Interviewer: The target is CRISPR-associated protein Csx3: MQNKIEIDLSNIFKTISCTNAKLSDLDQYIDMVLEQAGEGNEITLTGAAPIWLYLKIAHALHGKAKRLLYSAPGQGISDFEVFNHDPN

The starting nanobody, numbered sequentially along its chain, is: QVQLAETGGGLVQPGGARTLSCAASESITSFYSIGWYRQAPGKPRELVAEIDYDGIITYGDSLKGRFTISRDNAANTVNLQMNNLAPEDTALYYCNALVYGLDDYYAYWGQGTQVTVSS

Backbone model:
Amino acid sequence: MQNKIEIDLSNIFKTISCTNAKLSDLDQYIDMVLEQAGEGNEITLTGAAPIWLYLKIAHALHGKAKRLLYSAPGQGISDFEVFNHDPN
Amino acid sequence: QVQLAETGGGLVQPGGARTLSCAASESITSFYSIGWYRQAPGKPRELVAEIDYDGIITYGDSLKGRFTISRDNAANTVNLQMNNLAPEDTALYYCNALVYGLDDYYAYWGQGTQVTVSS
Repeated sequence: MQNKIEIDLSNIFKTISCTNAKLSDLDQYIDMVLEQAGEGNEITLTGAAPIWLYLKIAHALHGKAKRLLYSAPGQGISDFEVFNHDPN
Repeated sequence: QVQLAETGGGLVQPGGARTLSCAASESITSFYSIGWYRQAPGKPRELVAEIDYDGIITYGDSLKGRFTISRDNAANTVNLQMNNLAPEDTALYYCNALVYGLDDYYAYWGQGTQVTVSS
């Protein structure tokens, strides 16, 4: 069964780093995200986090997630699909 | 540097109510978000409630509609009304602010206020 999992990147960096996201902590952010994401699931990324963290996390999920979406409620855009590995 | 000070914690009986207050050292209208997290012994910190700069409120999944967050921009405070408290609500409650600047997000935390619900 494919699960739908939402990962809030502000919670990721707040759990690992004291104040702000740091590139030196990136491996820890990735490990935490991959543990939450599992394999073959639908992942939605959300949360107040820097652009570089979104890019690095999305790249890390490419080999694990079946489908990746972005959600930014209140920012005037609809959720959108970043990638989808499902056949047509 | 943002400083946050929580008040209102203490011992409460099951089914009781309590209001927590967080006073900020800077105008809360300049924050990306402000709200409350809690950490029970042996558990990770979890979101309780937050209000973003547009006034959109997010509540944590485990609250079952028992908590209400509000802000007072003139008093520079954010309040958490907690109703029908149960032993599982026992935790250290932290005020958290998120500030956007220099293409980054900076989290600031208060010292926390303990809420203990007697079993």

Designer: All structures and binding effects here are computed estimates, untested by experiment.

Interviewer: Is Leu98Asp with Tyr105Arg in the binder beneficial, detrimental or neutral?

Designer: Strongly detrimental, by prediction. In the binder's CDR3, Leu98 grazes target Phe13, Lys14 and Ala48, while Tyr105 rests against target Ala48, Ala49 and Pro50. The candidate has no reliable pose, perhaps because charges suit this largely nonpolar patch poorly. The starting design remains the baseline.

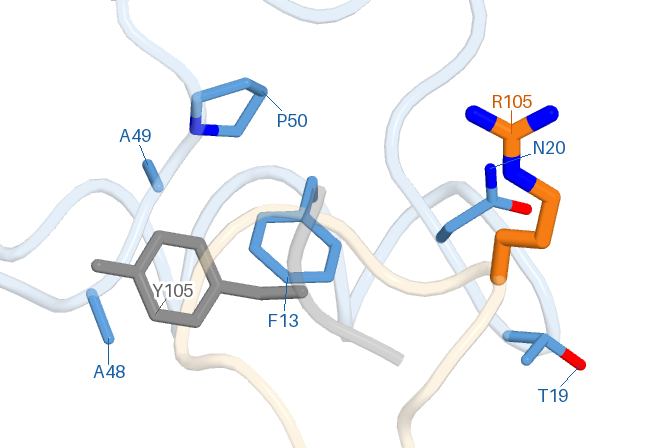
Tyr105Arg overlaid on the earlier pose near target Ala48, Ala49 and Pro50, with the old side chain gray, the new one orange and target residues blue. The close-ups each come from a single predicted structure, whose polar contacts are dashed; the discussion ignores those that don't recur across predictions.

Interviewer: Is the candidate with Leu98Val, Tyr106Leu and Ala107Leu worse at binding than the baseline?

Designer: Yes, it is predicted to be far worse, with no dependable placement. In the baseline's CDR3, Tyr106 lies against target Thr19 and Asn20, while Ala107 touches target Lys14 and makes a backbone-to-backbone hydrogen bond with Thr19. A bulkier residue might disturb that close approach, but the three effects can't be separated here.

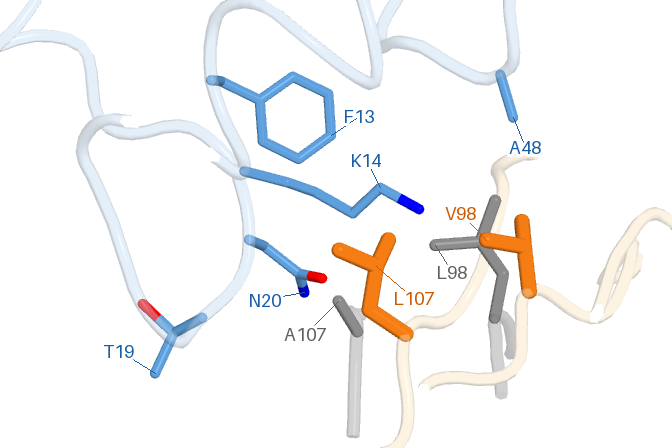
Ala107Leu and Leu98Val beside target Phe13, Lys14 and Thr19.

Interviewer: Are Asp54Ser, Tyr105Met and Tyr106Ile favorable together?

Designer: No, they are computed to be very unfavorable. Binder Asp54, in CDR2, only brushes target Gly74, whereas the two tyrosines cover target Ala48 to Pro50, Thr19 and Asn20. Losing both rings may remove too much packing, though there is no trustworthy pose to check.

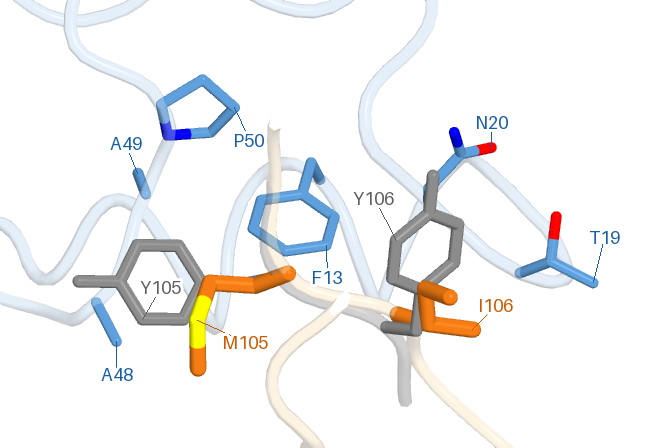
Tyr105Met and Tyr106Ile near target Thr19, Asn20 and Ala48 to Pro50.

Interviewer: What happens to binding if we go with Gly101Glu?

Designer: It is predicted to improve. Neither residue makes a lasting target contact from this CDR3 position, but binder Glu50 gains a salt bridge to target Lys14. The effect may be indirect, since replacing glycine restricts a loop's flexibility. Gly101Glu joins the baseline.

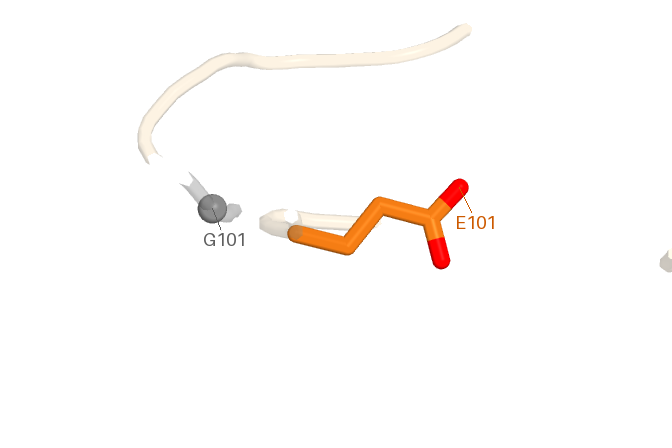
Gly101Glu, with no target residue close enough to draw.

Interviewer: What happens when the binder carries Asp52Tyr and Leu98Trp?

Designer: Predicted binding deteriorates sharply, and no convincing pose emerges. Binder Asp52, in CDR2, has no stable contact, while Leu98 in this baseline sits against target Phe13 and Lys14. Tryptophan may fit that space poorly, although the new tyrosine could share the blame.

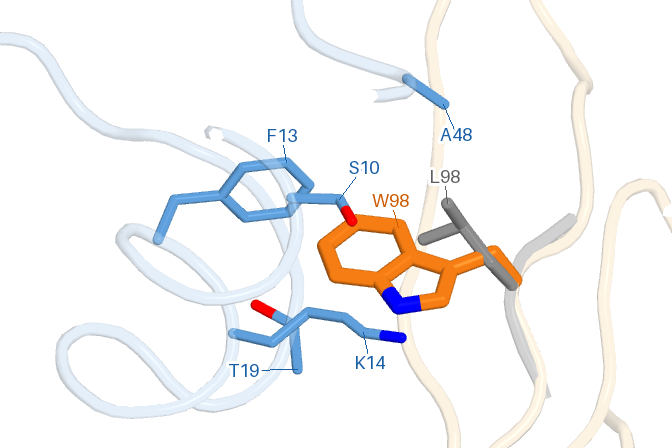
Leu98Trp overlaid on the earlier pose near target Phe13 and Lys14.

Interviewer: Which label fits Glu50Ser: beneficial, detrimental or neutral?

Designer: Detrimental, in the models. Binder Glu50, in CDR2, pairs with target Lys14 but also lies near the like-charged target Asp8. Short, uncharged serine holds no contact, which suggests the salt bridge is worth more than relief from that repulsion.

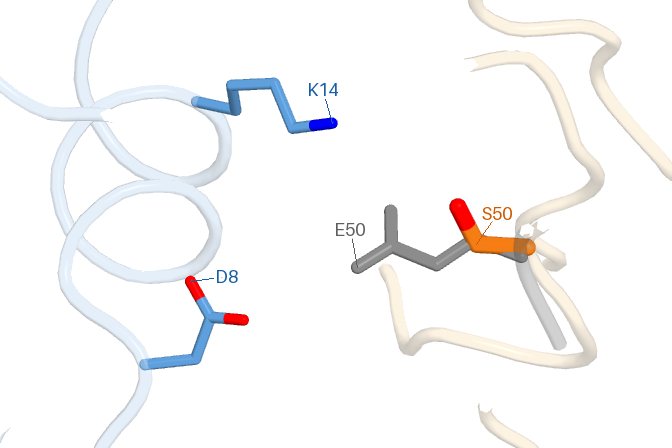
Glu50Ser beside target Asp8 and Lys14.

Interviewer: Does Asp52His with Tyr106Pro bind worse than the baseline?

Designer: Yes, much worse by prediction, leaving the pose unresolved. Binder Asp52 has no steady contact to lose, but Tyr106 leans on target Asn20. Proline constrains the backbone and might distort the neighboring hydrogen bond from binder Ala107 to target Thr19.

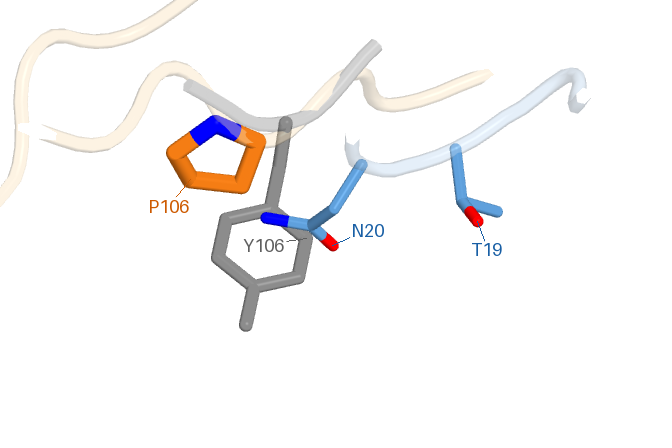
Tyr106Pro beside target Thr19 and Asn20.

Interviewer: Is Leu98Ala with Tyr106Gln a favorable change?

Designer: No, it is expected to be highly unfavorable. Alanine shortens the side chain meeting target Phe13 and Lys14, and glutamine replaces the ring against target Asn20. Lost packing is a plausible cause, but the candidate can't be placed reliably.

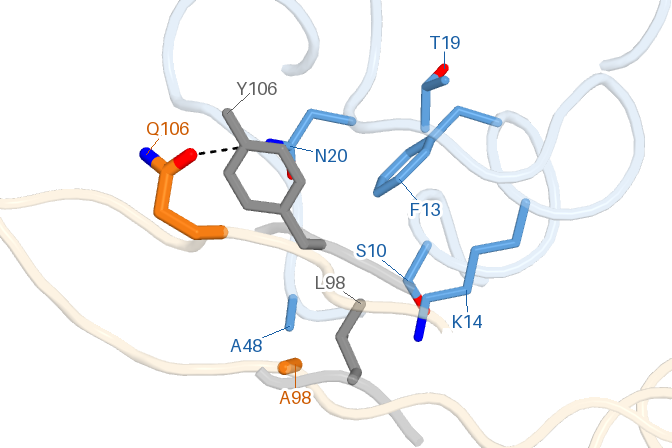
Leu98Ala and Tyr106Gln near target Phe13, Lys14 and Asn20.

Interviewer: What if we go with Tyr32Phe and Tyr106Arg?

Designer: Modeled binding gets weaker. At binder position 32, in CDR1, either ring meets target Ala48. Arginine at 106 gives up the packing against target Asn20 and only skims Thr19, making it the likelier cause, though neither substitution is isolated.

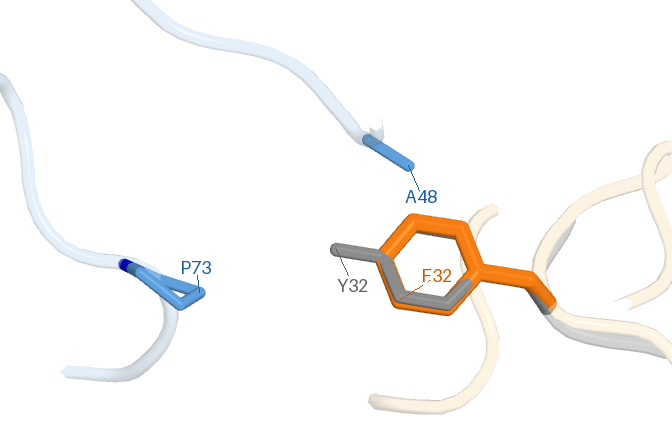
Tyr32Phe near target Ala48 and Pro73.

Interviewer: What happens when the binder carries Leu98Val alone?

Designer: Predicted binding falls steeply, with no credible pose. Valine is still hydrophobic, but it is shorter and branches next to the backbone. The site against target Phe13 and Lys14 therefore seems to need leucine's particular reach and shape.

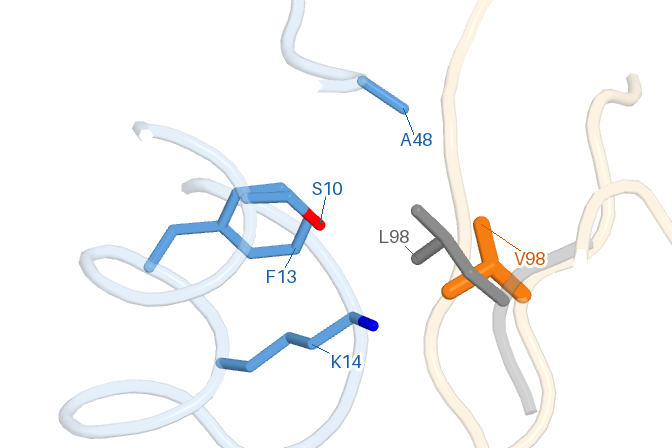
Leu98Val beside target Ser10, Phe13, Lys14 and Ala48.

Interviewer: How would you label Tyr105Pro?

Designer: Detrimental, as computed. The baseline's tyrosine contacts target Ala48 and Ala49. Proline keeps those and adds target Phe13 and Pro50, while binder Tyr100 reaches target Ala48. The contacts don't explain the decline; strain in the loop is one possibility.

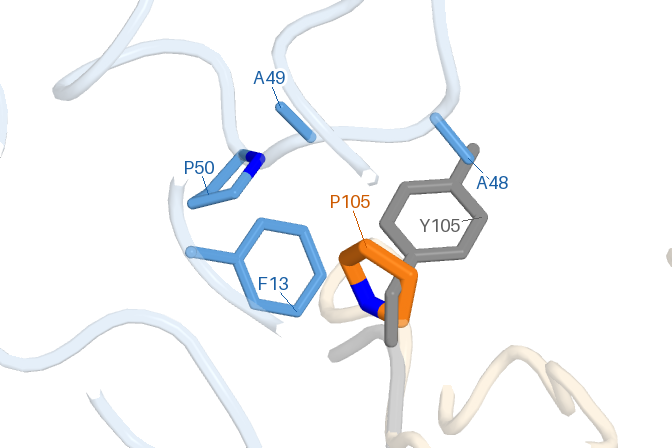
Tyr105Pro beside target Phe13 and Ala48 to Pro50.

Interviewer: Is the candidate with Asp52Lys, Tyr53Arg and Tyr106Ile worse than the baseline?

Designer: No, it is predicted to bind better. Binder Lys52 forms a salt bridge with target Asp8, where aspartate had no partner. Its CDR2 neighbor Arg53, like the tyrosine before it, makes no lasting contact, and binder Ile106 keeps the packing against target Asn20. Binder Ile56 also gains contact with target Pro73, and binder Tyr105 with target Pro50. The new charge pairing is an attractive explanation, but it isn't isolated. All three substitutions join Gly101Glu in the baseline.

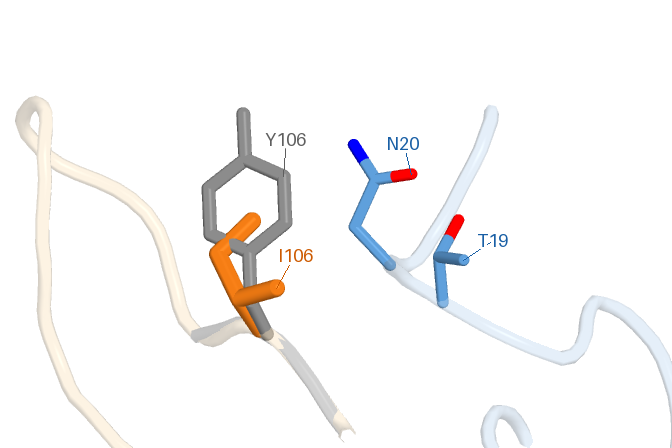
Tyr106Ile beside target Thr19 and Asn20.

Interviewer: Would Asp104Glu with Tyr105Gly be favorable?

Designer: No, the prediction is very unfavorable. In CDR3, the longer glutamate loses Asp104's hydrogen bond to target Asn20, and glycine leaves only glancing contacts where the ring covered target Ala48 to Pro50. The interface appears to shift: binder Ile56, Leu98 and Ile106 lose target Pro73, Phe13 and Asn20, respectively. Binder Tyr32 picks up target Gly47, and binder Leu98 and Tyr100 meet target Ala48, evidently without compensating.

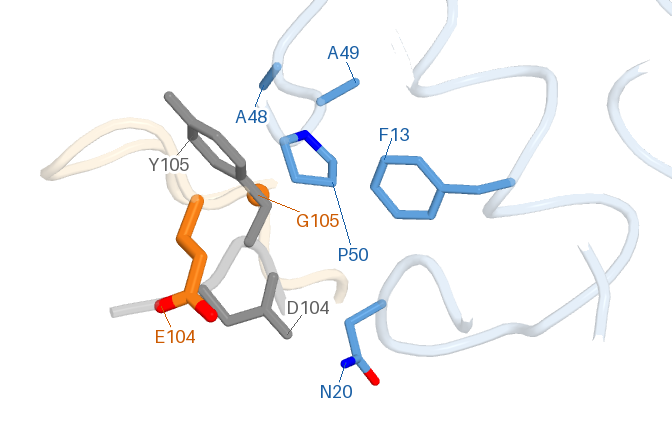
Tyr105Gly and Asp104Glu near target Asn20 and Ala48 to Pro50.

Interviewer: What happens if we go with Asp54Glu, Leu98Arg and Ile106Leu?

Designer: Computed binding gets far weaker, and the pose is uncertain. In the baseline, Asp54 lightly touches target Pro73 and Gly74, Leu98 meets target Phe13, and Ile106 meets target Asn20. A long, charged arginine in leucine's place is my main suspect, though the others may contribute.

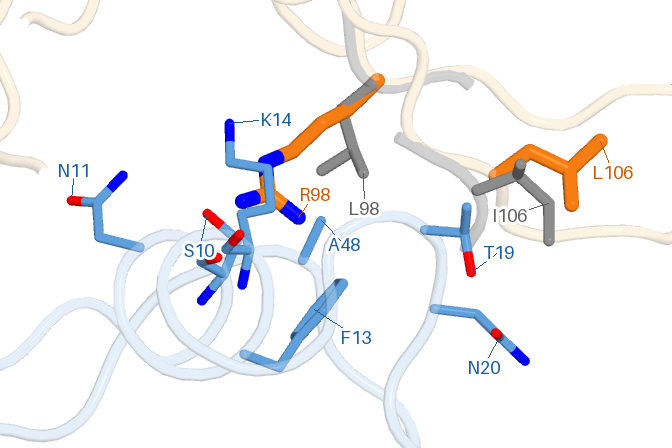
Leu98Arg and Ile106Leu overlaid on the earlier pose near target Phe13, Lys14 and Asn20.

Interviewer: And when the binder carries Leu98Phe, Tyr105Phe and Ile106Asp?

Designer: Binding is expected to deteriorate badly, with no settled pose. Binder position 105 keeps a ring, but 98 brings a rigid aromatic to the site against target Phe13, and 106 trades nonpolar packing against target Asn20 for a charge. Either could spoil the fit.

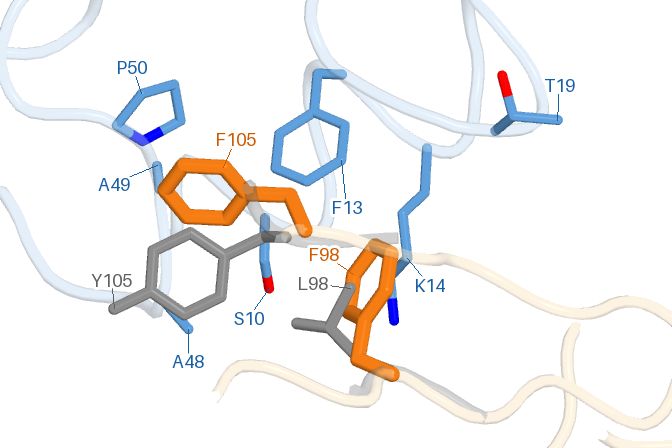
Tyr105Phe and Leu98Phe overlaid on the earlier pose near target Phe13 and Ala48 to Pro50.

Interviewer: Is Leu98Tyr with Tyr105Gly beneficial, detrimental or neutral?

Designer: Severely detrimental in the models, which give no reliable arrangement. The candidate adds bulk beside target Phe13 and removes the ring covering target Ala48 to Pro50. A tyrosine at binder position 98 apparently can't stand in for the one at 105.

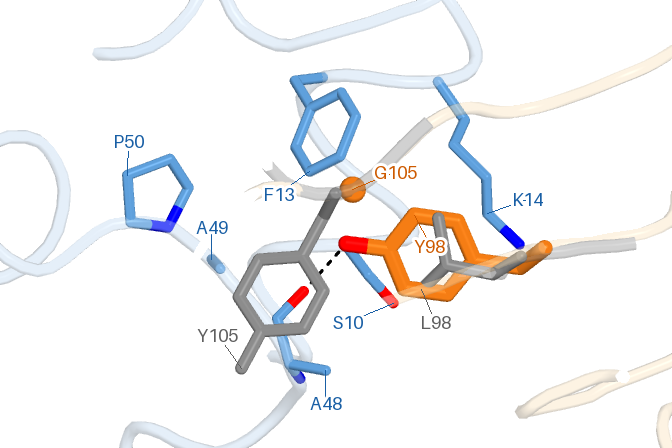
Leu98Tyr and Tyr105Gly near target Phe13, Lys14 and Ala48 to Pro50.

Interviewer: Is Tyr32Arg with Tyr105Trp worse than the baseline?

Designer: No, predicted binding is about equivalent. Binder Arg32 still rests on target Ala48, perhaps through its hydrocarbon stem. Tryptophan keeps target Ala48 and Ala49 but not Pro50, and binder Leu98 loses target Phe13. Another broad ring seems tolerable in this pairing, but the baseline stays as it is.

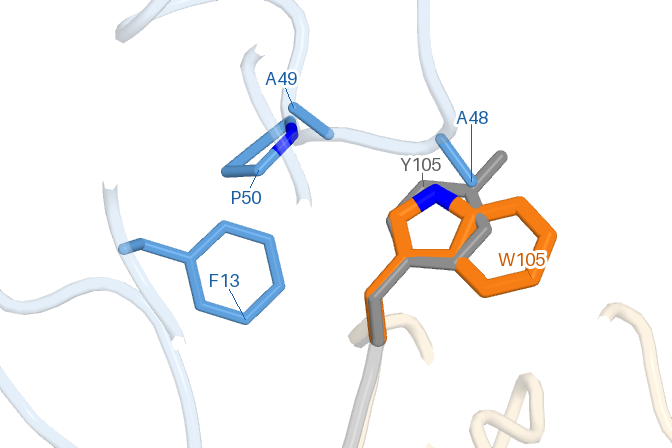
Tyr105Trp beside target Phe13 and Ala48 to Pro50.

Interviewer: Are Glu50His, Ile56Phe and Asn96Gln favorable for binding?

Designer: No, they are predicted to be very unfavorable, with no clear pose. In the baseline, Glu50 forms a salt bridge to target Lys14, and Asn96, in CDR3, touches and hydrogen-bonds to the same lysine. Removing the negative charge and lengthening the amide may upset that arrangement, while phenylalanine could crowd target Pro73, where binder Ile56 sits.

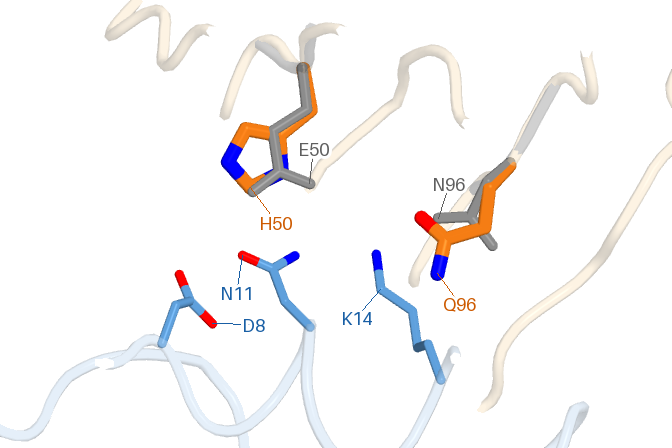
Glu50His and Asn96Gln overlaid on the earlier pose near target Asp8, Asn11 and Lys14.

Interviewer: What happens to binding with Tyr32Phe and Leu102Asn?

Designer: It improves, by prediction. Binder Phe32 keeps the contact with target Ala48, so the hydroxyl seems dispensable. At 102, in CDR3, neither leucine nor the more polar asparagine holds a target contact. The contacts don't account for the gain, and both substitutions enter the baseline.

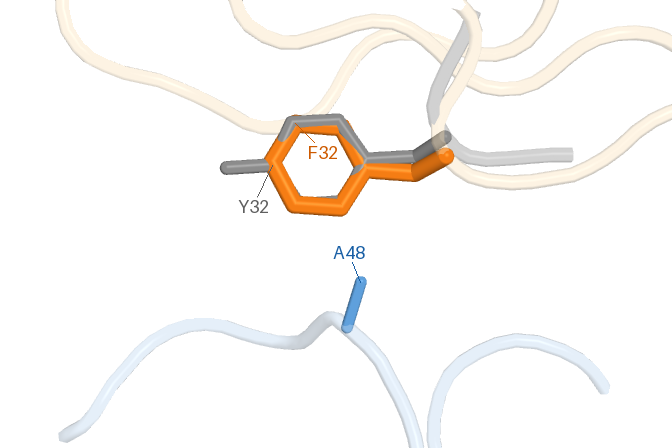
Tyr32Phe beside target Ala48.

Interviewer: Which design is best overall?

Designer: The one carrying Tyr32Phe, Asp52Lys, Tyr53Arg, Gly101Glu, Leu102Asn and Tyr106Ile. It is predicted to bind far better than the start, with a confidently modeled interface: QVQLAETGGGLVQPGGARTLSCAASESITSFFSIGWYRQAPGKPRELVAEIKRDGIITYGDSLKGRFTISRDNAANTVNLQMNNLAPEDTALYYCNALVYENDDYIAYWGQGTQVTVSS

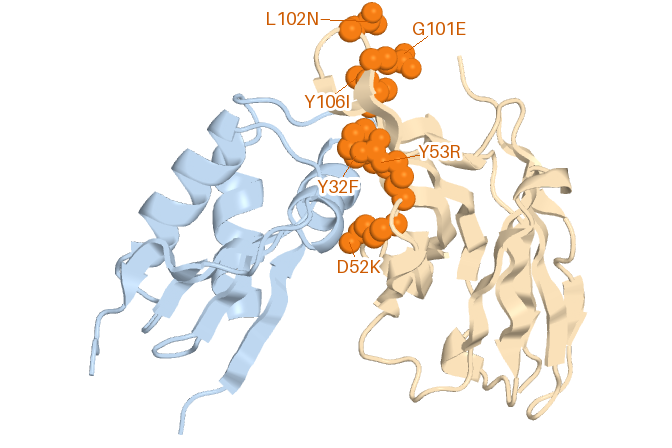
The whole final complex, with the target pale blue, the binder pale orange and side chains that differ from the start as orange spheres.

Interviewer: What does this target want from a binder?

Designer: The predictions favor surrounding target Lys14, with a salt bridge from binder Glu50, hydrogen bonds from binder Asn96 and framework Tyr37, and packing from binder Ala107 and framework Trp109. Binder Tyr37 and Glu50 also hydrogen-bond to target Asn11, and a lysine at binder position 52 complements target Asp8.

In CDR3, they favor leucine at 98 against target Phe13, a broad aromatic at 105 over target Ala48 to Pro50, and aspartate at 104 with isoleucine or tyrosine at 106 against target Asn20. Binder Ala107 and Trp109 hydrogen-bond to the target backbone at Thr19 and Cys18. Binder Phe32, Asp54 and Ile56 add packing against target Ala48, Gly74 and Pro73, respectively.

Above all, the predictions argue against replacing binder Leu98: every candidate that does so fares far worse, although only valine appears alone. They also discourage removing the acid at 50, losing the ring at 105, and putting proline or a strongly polar side chain at 106, though the evidence at 106 comes only from combined substitutions.